# Fitting an antibody to an acidic helical surface

How can a binder cover a surface crowded with negative charge? Glutamates give up their water reluctantly unless offered a positive charge or a hydrogen bond, while the valines and prolines among them call for nonpolar partners. This mostly helical site belongs to a NIPSNAP domain-containing protein from Pseudomonas, and the binder is an antibody Fv. All structures and binding effects here are computed predictions, not laboratory measurements.

Target: MITCHVRYVIDPYQLPAFENYSRQWIRVVTRMGGNHHGYFLPAEGANNIAYCLFSFSNLADYERYRSEAEVDPECVELVTQASEQKFILSYERSFLRPVLV

Starting design: VH: QVQLQQPGAELVKPGASVKLSCKASGYTFTSYRMNWVKQRPGQGLEWIGNIRPQYGITNYNERFKSKATLTVDTSSSTAYMQLSSLTSDDSAVYYCARNDRKYNAIKYWGQGTLVTVSA VL: EIVMTQAAPSVPVTPGESVSISCRSSKSVLLGRRLTMLYWFLQRPGQSPQLLIYRASERASGVPDRFSGSGSGTAFTLRISRVEAEDVGVYYCLQTVEIPYTFGAGTKLELK

A model of the two together, with the target as the first chain:
């Protein structure tokens, strides 16, 4: 199992838009075969940092998901929303081996 | 069936405002972007802006930012565009048009409202 | 702002002939690495615009196969083979890769 971790730098004045974007991605990743662990938005401390985590069985499954997402109409809509509204300023993506009990 | 119902015509005076309606039916109103497009008589198409109804999030063509205001009433599944400080240059047909998920494209169009600005 | 240029304002055609309509963009209309946000519409006299082609080359549902789109980068072509009387109208290209969305000025298809 491989877990994708994304750290977002977001526009703190557009948190409602980012939250809507997040809810849609949870559903879409799940539909496309991923196990989404949620988005985590600012609560205390920094007001502009958010995270998400989702998993696939292996990197090959993640790459297939990513390739399909490039043309999936719902993914395209989400990418368009983020690009037009500019609520994501930057992000970092990491791939992690989960340790679960 | 997706349907976008617009009034056929509006006659307005220079300097006034008008609020154009677009009544949507046959789909989940909050799930799709609504665009507005201007067409002067015998002229081409010009994108004014769009709105994402769930949170009222708008995007405007800079040329229309001081002219047009896009809103929605989700309880009545109706999109609105208010045009302010009307001049003869605002005389045109105004379409509402919905994006389609499959195409990521503007697909479903209303019949348009002819706005005539005359003294 | 991306300028969409349709160089020909009108194209006369004889029924049964083939025609091509050109559209050029001032910048790439590519979203990400491979998604071309370029669309073609037909507006018949007295009607609302109708989507014909999406993603530069894909026909929308219900559009006859005599319509085809091609092109990449900044140059795009709509081809209509065996033109019919119902194809008369104004053809517009549209980009939606960035705001403001912009149409070409239109190319009117006229029967001789």

Binder residues are marked heavy or light and numbered sequentially along each chain. Each round modifies the running best, initially the starting design.

## Round 1

What does light Arg33Leu + Arg34Lys + Leu35Glu + Met37Arg do?

Prediction: Modelled binding is reduced. The pose shifts, and light positions 33–35 release target Ser67, Glu70, Val71 and Val76. Light Arg37 gains a hydrogen bond to target Thr80, probably too little to repay two lost salt bridges.

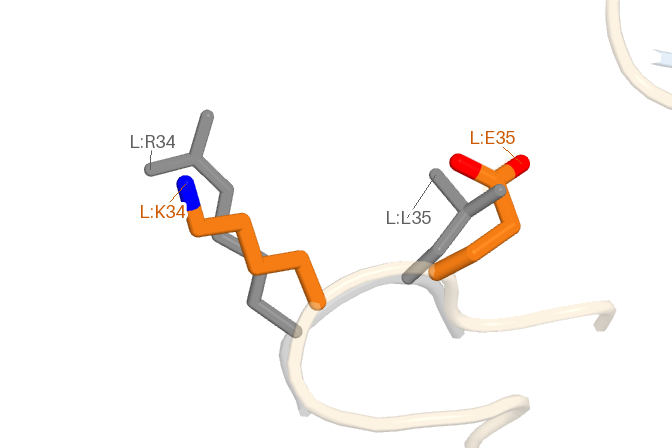
Light Arg34Lys + Leu35Glu, old binder overlaid on the new pose (old side chains gray, new orange; target residues, blue elsewhere, are too distant to draw). These views use one predicted model apiece and draw its polar contacts as dashes; the text counts only contacts that most of the models share.

## Round 2

How does heavy Asn104Lys + light Met37Tyr fare?

Prediction: Expected binding is greatly reduced. No reliable pose emerges. Heavy Asn104 normally hydrogen-bonds to the target's Pro73 backbone and rests against Val76, a space that may not accommodate lysine.

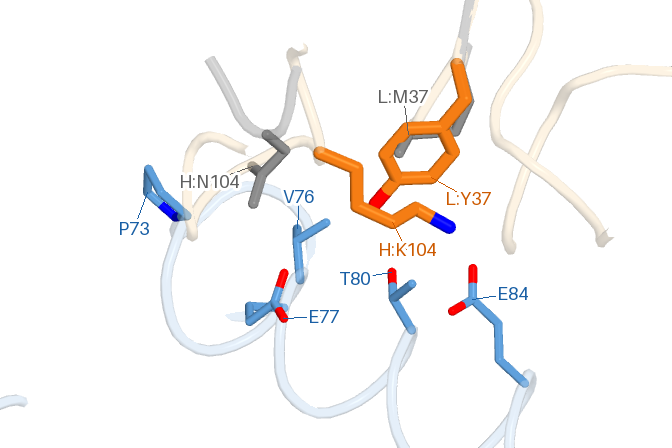
Heavy Asn104Lys + light Met37Tyr, overlaid on the earlier pose beside target Pro73, Val76 and Thr80.

## Round 3

What about heavy Gln54Glu + Ile57Thr + Asn104Pro + light Val97Phe?

Prediction: Computed binding is sharply reduced. Heavy Pro104 still meets target Val76 but cannot donate a hydrogen bond to Pro73. Heavy Glu54 loses the bond to target Asn20 and brings negative charge toward an acidic site.

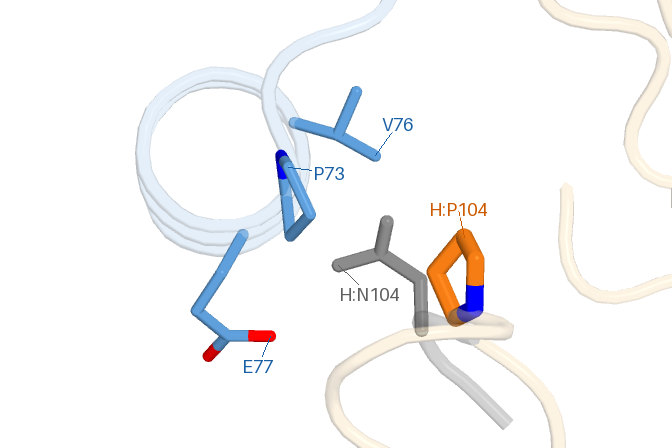
Heavy Asn104Pro with target Pro73, Val76 and Glu77.

## Round 4

What follows from heavy Tyr55Trp + Asn104Phe + light Arg33Tyr + Ile99Thr?

Prediction: Modelled binding is much reduced. Both new heavy-chain rings broaden the packing, but the hydrogen bond to target Pro73 and a salt bridge to Glu70 disappear. Bulk seems a poor substitute for these polar pairings.

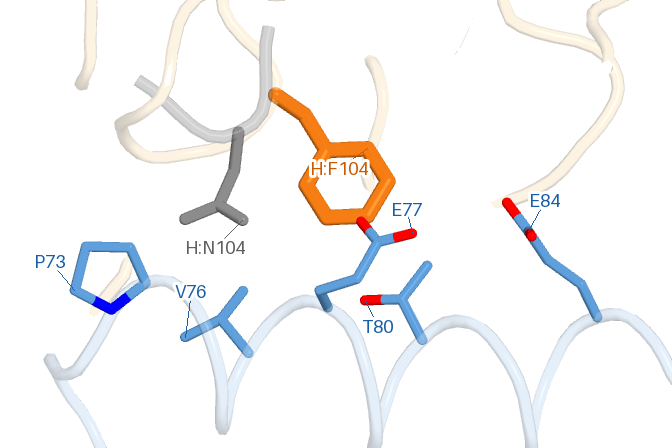
Heavy Asn104Phe with target Val76, Glu77 and Thr80.

## Round 5

How does heavy Tyr55Arg + Arg101Gly + light Leu35Phe + Ile99Val compare?

Prediction: The set greatly reduces expected binding. Light Phe35 and Val99 keep their predecessors' partners, but heavy Arg55 only grazes target Asn20, and heavy Asn104 loses its bond to target Pro73. Glycine may loosen that loop.

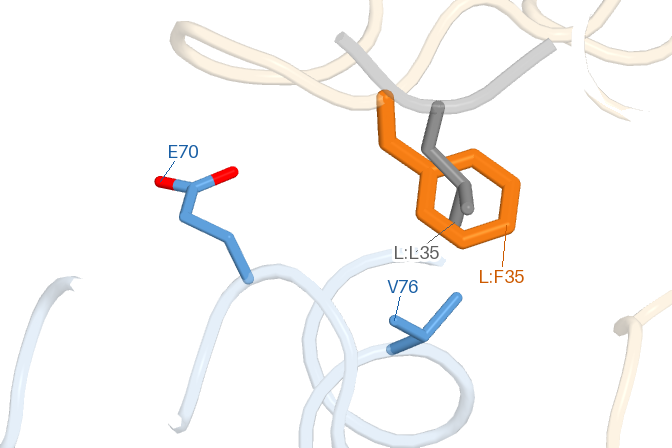
Light Leu35Phe with target Glu70 and Val76.

## Round 6

What does heavy Arg52Tyr + Ile57Thr + Arg101Asn do?

Prediction: Modelled binding is improved, making this the running best. Heavy Tyr52 gives up two salt bridges to lie along target Gln81, Glu84 and Gln85, hydrogen-bonding to Glu84. Heavy Thr57 adds a bond to target Gln85 that isoleucine's side chain cannot make, and heavy Asn101 settles against target Glu77. Close polar fit may matter more here than charge.

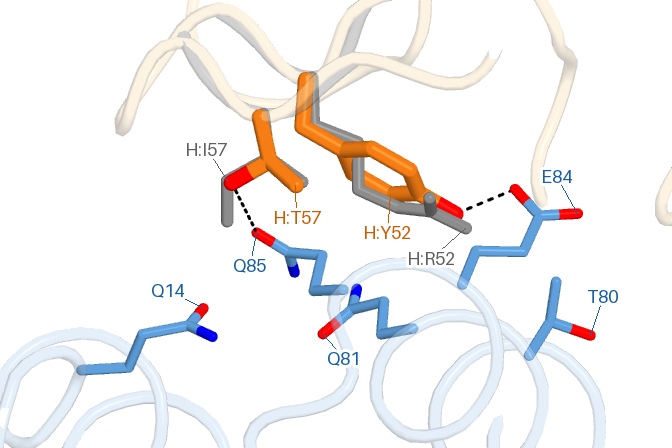
Heavy Arg52Tyr + Ile57Thr beside target Gln81, Glu84 and Gln85, old binder overlaid on the new pose.

## Round 7

What about heavy Asn50Leu + light Leu31Phe + Met37Arg + Val97Leu?

Prediction: Computed binding is improved, and all four substitutions carry forward. Light Phe31 covers target Val76 and Val79, a nonpolar patch leucine only brushed, while light Arg37 hydrogen-bonds to target Thr80. These gains apparently outweigh heavy position 50's lost bond to target Glu84. Light Leu97 makes no lasting contact.

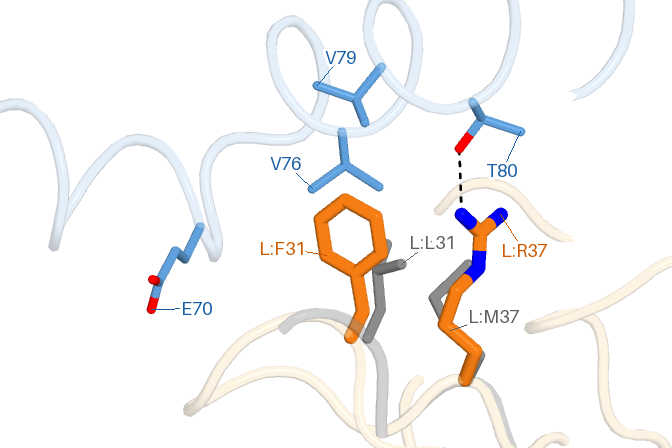
Light Leu31Phe + Met37Arg with target Val76, Val79 and Thr80.

## Round 8

How does heavy Tyr52Arg + Lys102Ile fare?

Prediction: Expected binding is sharply reduced. Heavy Arg52 regains a salt bridge to target Glu84, and heavy Ile102 meets target Pro73. However, heavy Tyr55 loses its packing against target Pro16 and Ala17, and heavy Asn104 against target Val76, suggesting a disturbed fit.

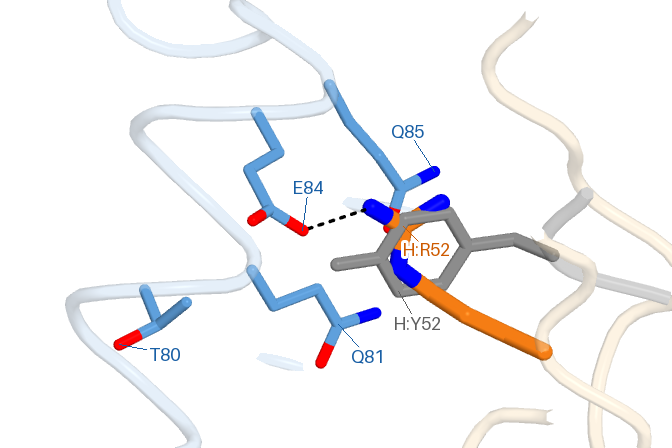
Heavy Tyr52Arg with target Gln81, Glu84 and Gln85.

## Round 9

What follows from heavy Thr57Ser + Asn104Asp?

Prediction: Modelled binding is greatly reduced, and the pose is uncertain. In the running best, heavy Asn104 hydrogen-bonds to target Glu77. Aspartate keeps the size but lacks the donor, and probably repels that glutamate.

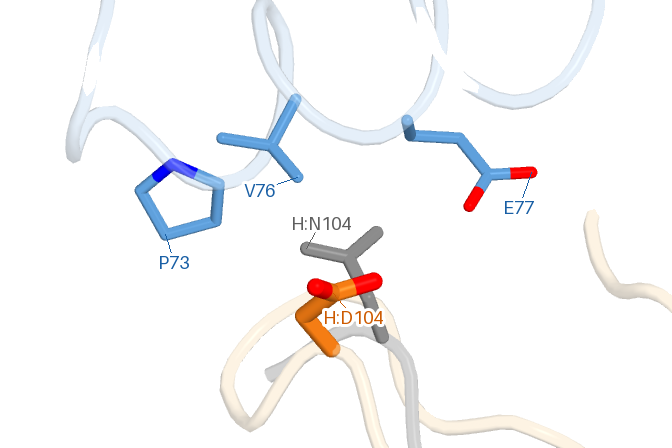
Heavy Asn104Asp with target Pro73, Val76 and Glu77.

## Round 10

What does heavy Asn104Lys + light Arg34Met + Tyr101Lys do?

Prediction: Computed binding is much reduced. The binder cannot be placed reliably. The replaced residues hydrogen-bond to target Glu77, Ser67 and Glu84, respectively, and extra positive charge apparently cannot replace their geometry.

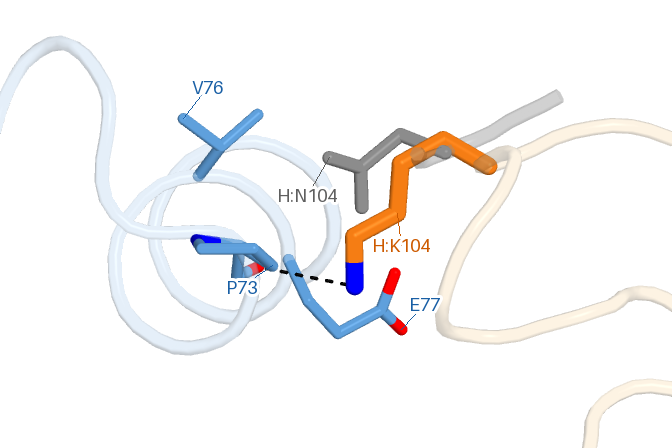
Heavy Asn104Lys with target Pro73, Val76 and Glu77.

## Round 11

How does heavy Thr57His + light Arg33Tyr + Ile99Val compare?

Prediction: The trio strongly reduces expected binding. Heavy His57 and light Val99 stay in contact, but light Tyr33 forfeits salt bridges to target Glu63 and Glu70, a likely cost. Heavy Asn104 also releases target Val76 and Glu77.

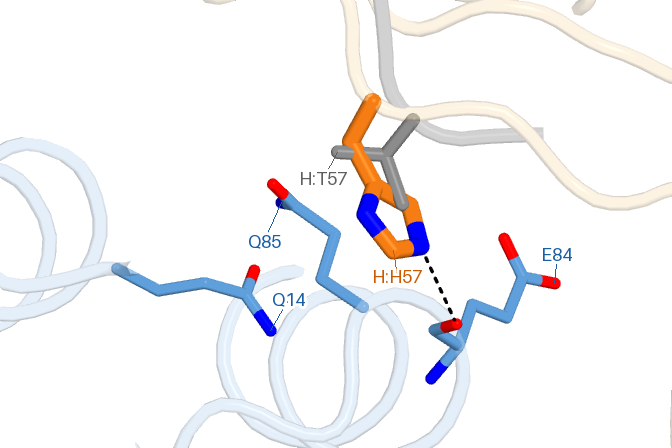
Heavy Thr57His with target Gln14, Glu84 and Gln85.

## Round 12

What about heavy Leu50Ile + Tyr52Phe + Tyr55Ser + light Phe31Tyr?

Prediction: Modelled binding is reduced. Lacking a hydroxyl, heavy Phe52 cannot hydrogen-bond to target Glu84. Small heavy Ser55 falls short of target Pro16 and Ala17, and light Tyr31 keeps target Val79 but loses Val76.

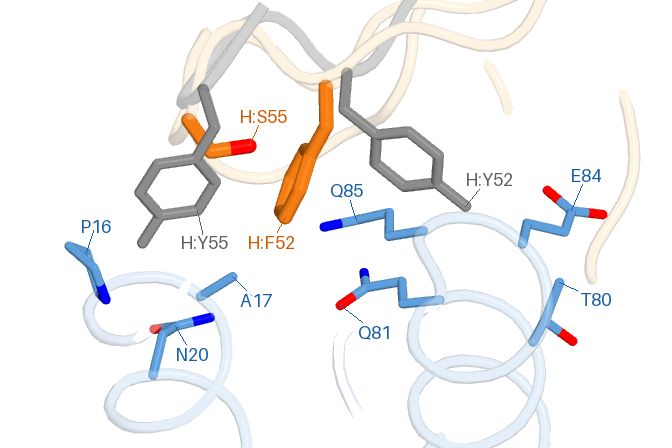
Heavy Tyr52Phe + Tyr55Ser with target Pro16, Ala17, Gln81 and Glu84.

## Round 13

What follows from heavy Asn59Leu + Asn101Asp + Lys102Glu?

Prediction: Computed binding is greatly reduced. Heavy Leu59 loses asparagine's hydrogen bond to the target's Glu84 backbone, and heavy Asp101 and Asn104 part from target Glu77. The acidic surface plausibly repels both new carboxylates.

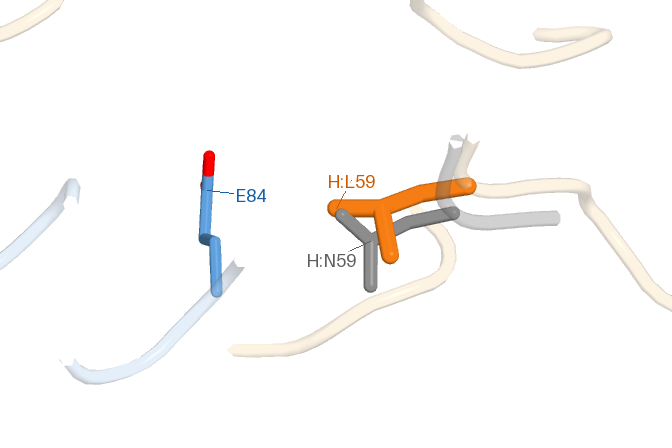
Heavy Asn59Leu with target Glu84.

## Round 14

How does heavy Arg33Asn + light Leu35Met fare?

Prediction: Expected binding is sharply reduced. Neutral heavy Asn33 cannot keep arginine's salt bridges to target Glu77 and Glu84. The binder adopts a different pose, with light position 35 moving from target Val71 to Glu77.

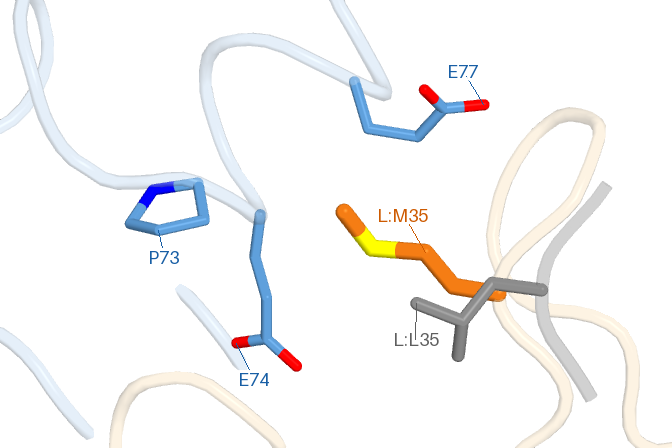
Light Leu35Met beside target Pro73, Glu74 and Glu77, old binder overlaid on the new pose.

## Round 15

What does heavy Tyr55Asp + Asn101Ile + light Phe31Leu do?

Prediction: Modelled binding is much reduced. Heavy Asp55 bonds to target Gln85 and heavy Ile101 packs more widely, but the removed rings no longer cover target Pro16, Ala17, Val76 and Val79. That nonpolar contact seems worth more.

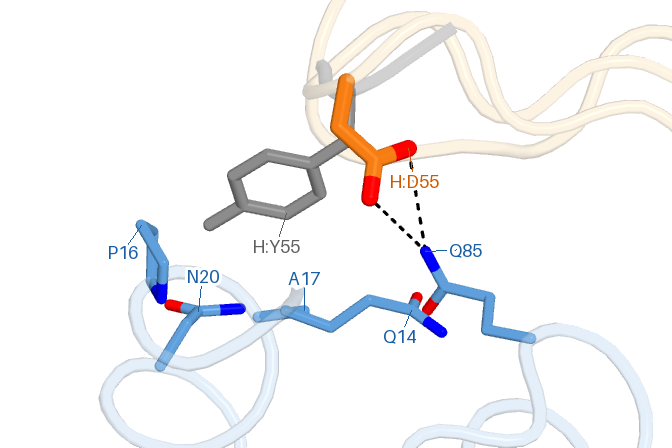
Heavy Tyr55Asp with target Pro16, Ala17 and Gln85.

## Round 16

What about light Arg33Asn + Arg34Ser + Arg37Ser + Arg55Val?

Prediction: Removing these arginines greatly reduces computed binding. The short, neutral replacements lose salt bridges to target Glu63 and Glu70, plus hydrogen bonds to Thr80, Ser67 and the Val71 backbone. Both reach and charge probably matter.

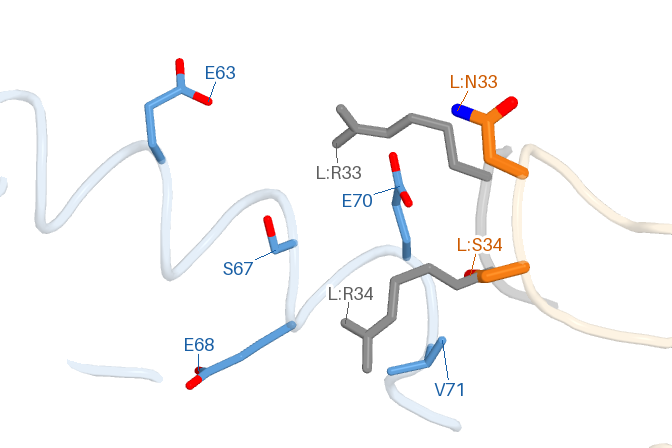
Light Arg33Asn + Arg34Ser with target Glu63, Ser67, Glu70 and Val71.

## Round 17

How does heavy Tyr52Arg + Asn104Pro + light Arg37Leu compare?

Prediction: Expected binding is strongly reduced. Heavy Arg52 pairs with target Glu84 and Gln85, but heavy Pro104 and light Leu37 lack side-chain donors, losing the hydrogen bonds to target Glu77 and Thr80.

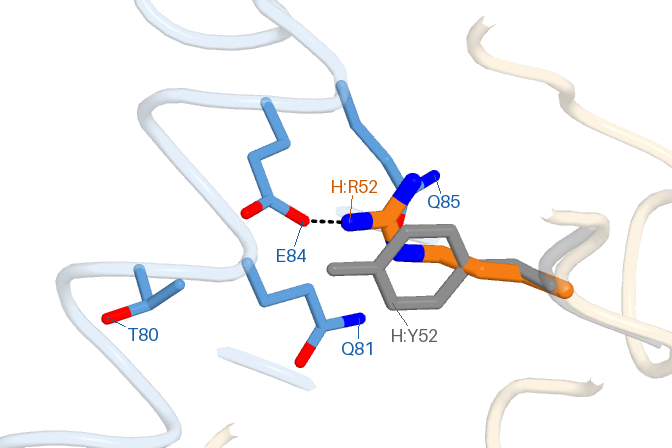
Heavy Tyr52Arg with target Thr80, Glu84 and Gln85.

## Round 18

What follows from light Leu35Met + Thr36Ser?

Prediction: Modelled binding is improved, and both substitutions are kept. Flexible light Met35 meets target Val76 where leucine met Val71, and light Phe31 adds contact with target Glu70. Light Ser36 has no stable target partner but may act indirectly. Methionine's acceptance here suggests that heavy Arg33Asn drove the loss in round 14.

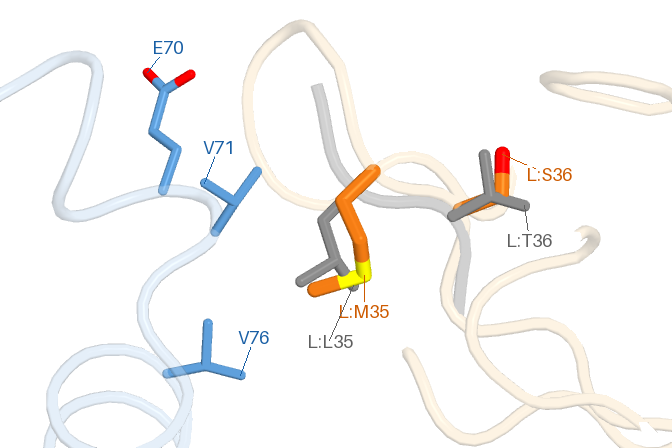
Light Leu35Met + Thr36Ser with target Glu70, Val71 and Val76.

## What this target wants

The overall best combines rounds 6, 7 and 18. Its interface is confidently modelled, and predicted binding is greatly improved over the start.

Final design: VH: QVQLQQPGAELVKPGASVKLSCKASGYTFTSYRMNWVKQRPGQGLEWIGLIYPQYGTTNYNERFKSKATLTVDTSSSTAYMQLSSLTSDDSAVYYCARNDNKYNAIKYWGQGTLVTVSA VL: EIVMTQAAPSVPVTPGESVSISCRSSKSVLFGRRMSRLYWFLQRPGQSPQLLIYRASERASGVPDRFSGSGSGTAFTLRISRVEAEDVGVYYCLQTLEIPYTFGAGTKLELK

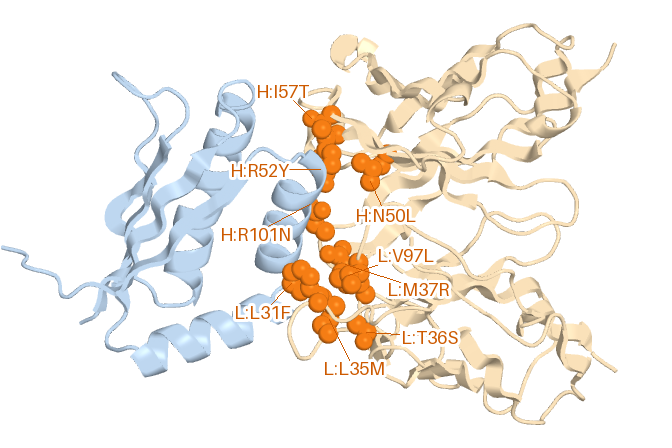
The final complex, target pale blue and binder pale orange, with side chains changed from the start as orange spheres.

Because substitutions came in groups, individual roles are inferred. The predictions favor arginines that span glutamate pairs: heavy Arg33 for target Glu77 and Glu84, and light Arg33 for target Glu63 and Glu70. Light Arg34, Arg37 and Arg55 supply long hydrogen-bond donors.

They also favor heavy Tyr55, light Phe31 and light Met35 over the nonpolar patches, with hydroxyls from heavy Tyr52, heavy Thr57 and light Tyr101 at target Glu84 and Gln85. Heavy position 104 appears to need asparagine's compact amide, since every set replacing it greatly reduces predicted binding.

The predictions argue against adding acidic residues, shrinking the contacting rings, or swapping a well-placed hydrogen bond for bulk or positive charge alone.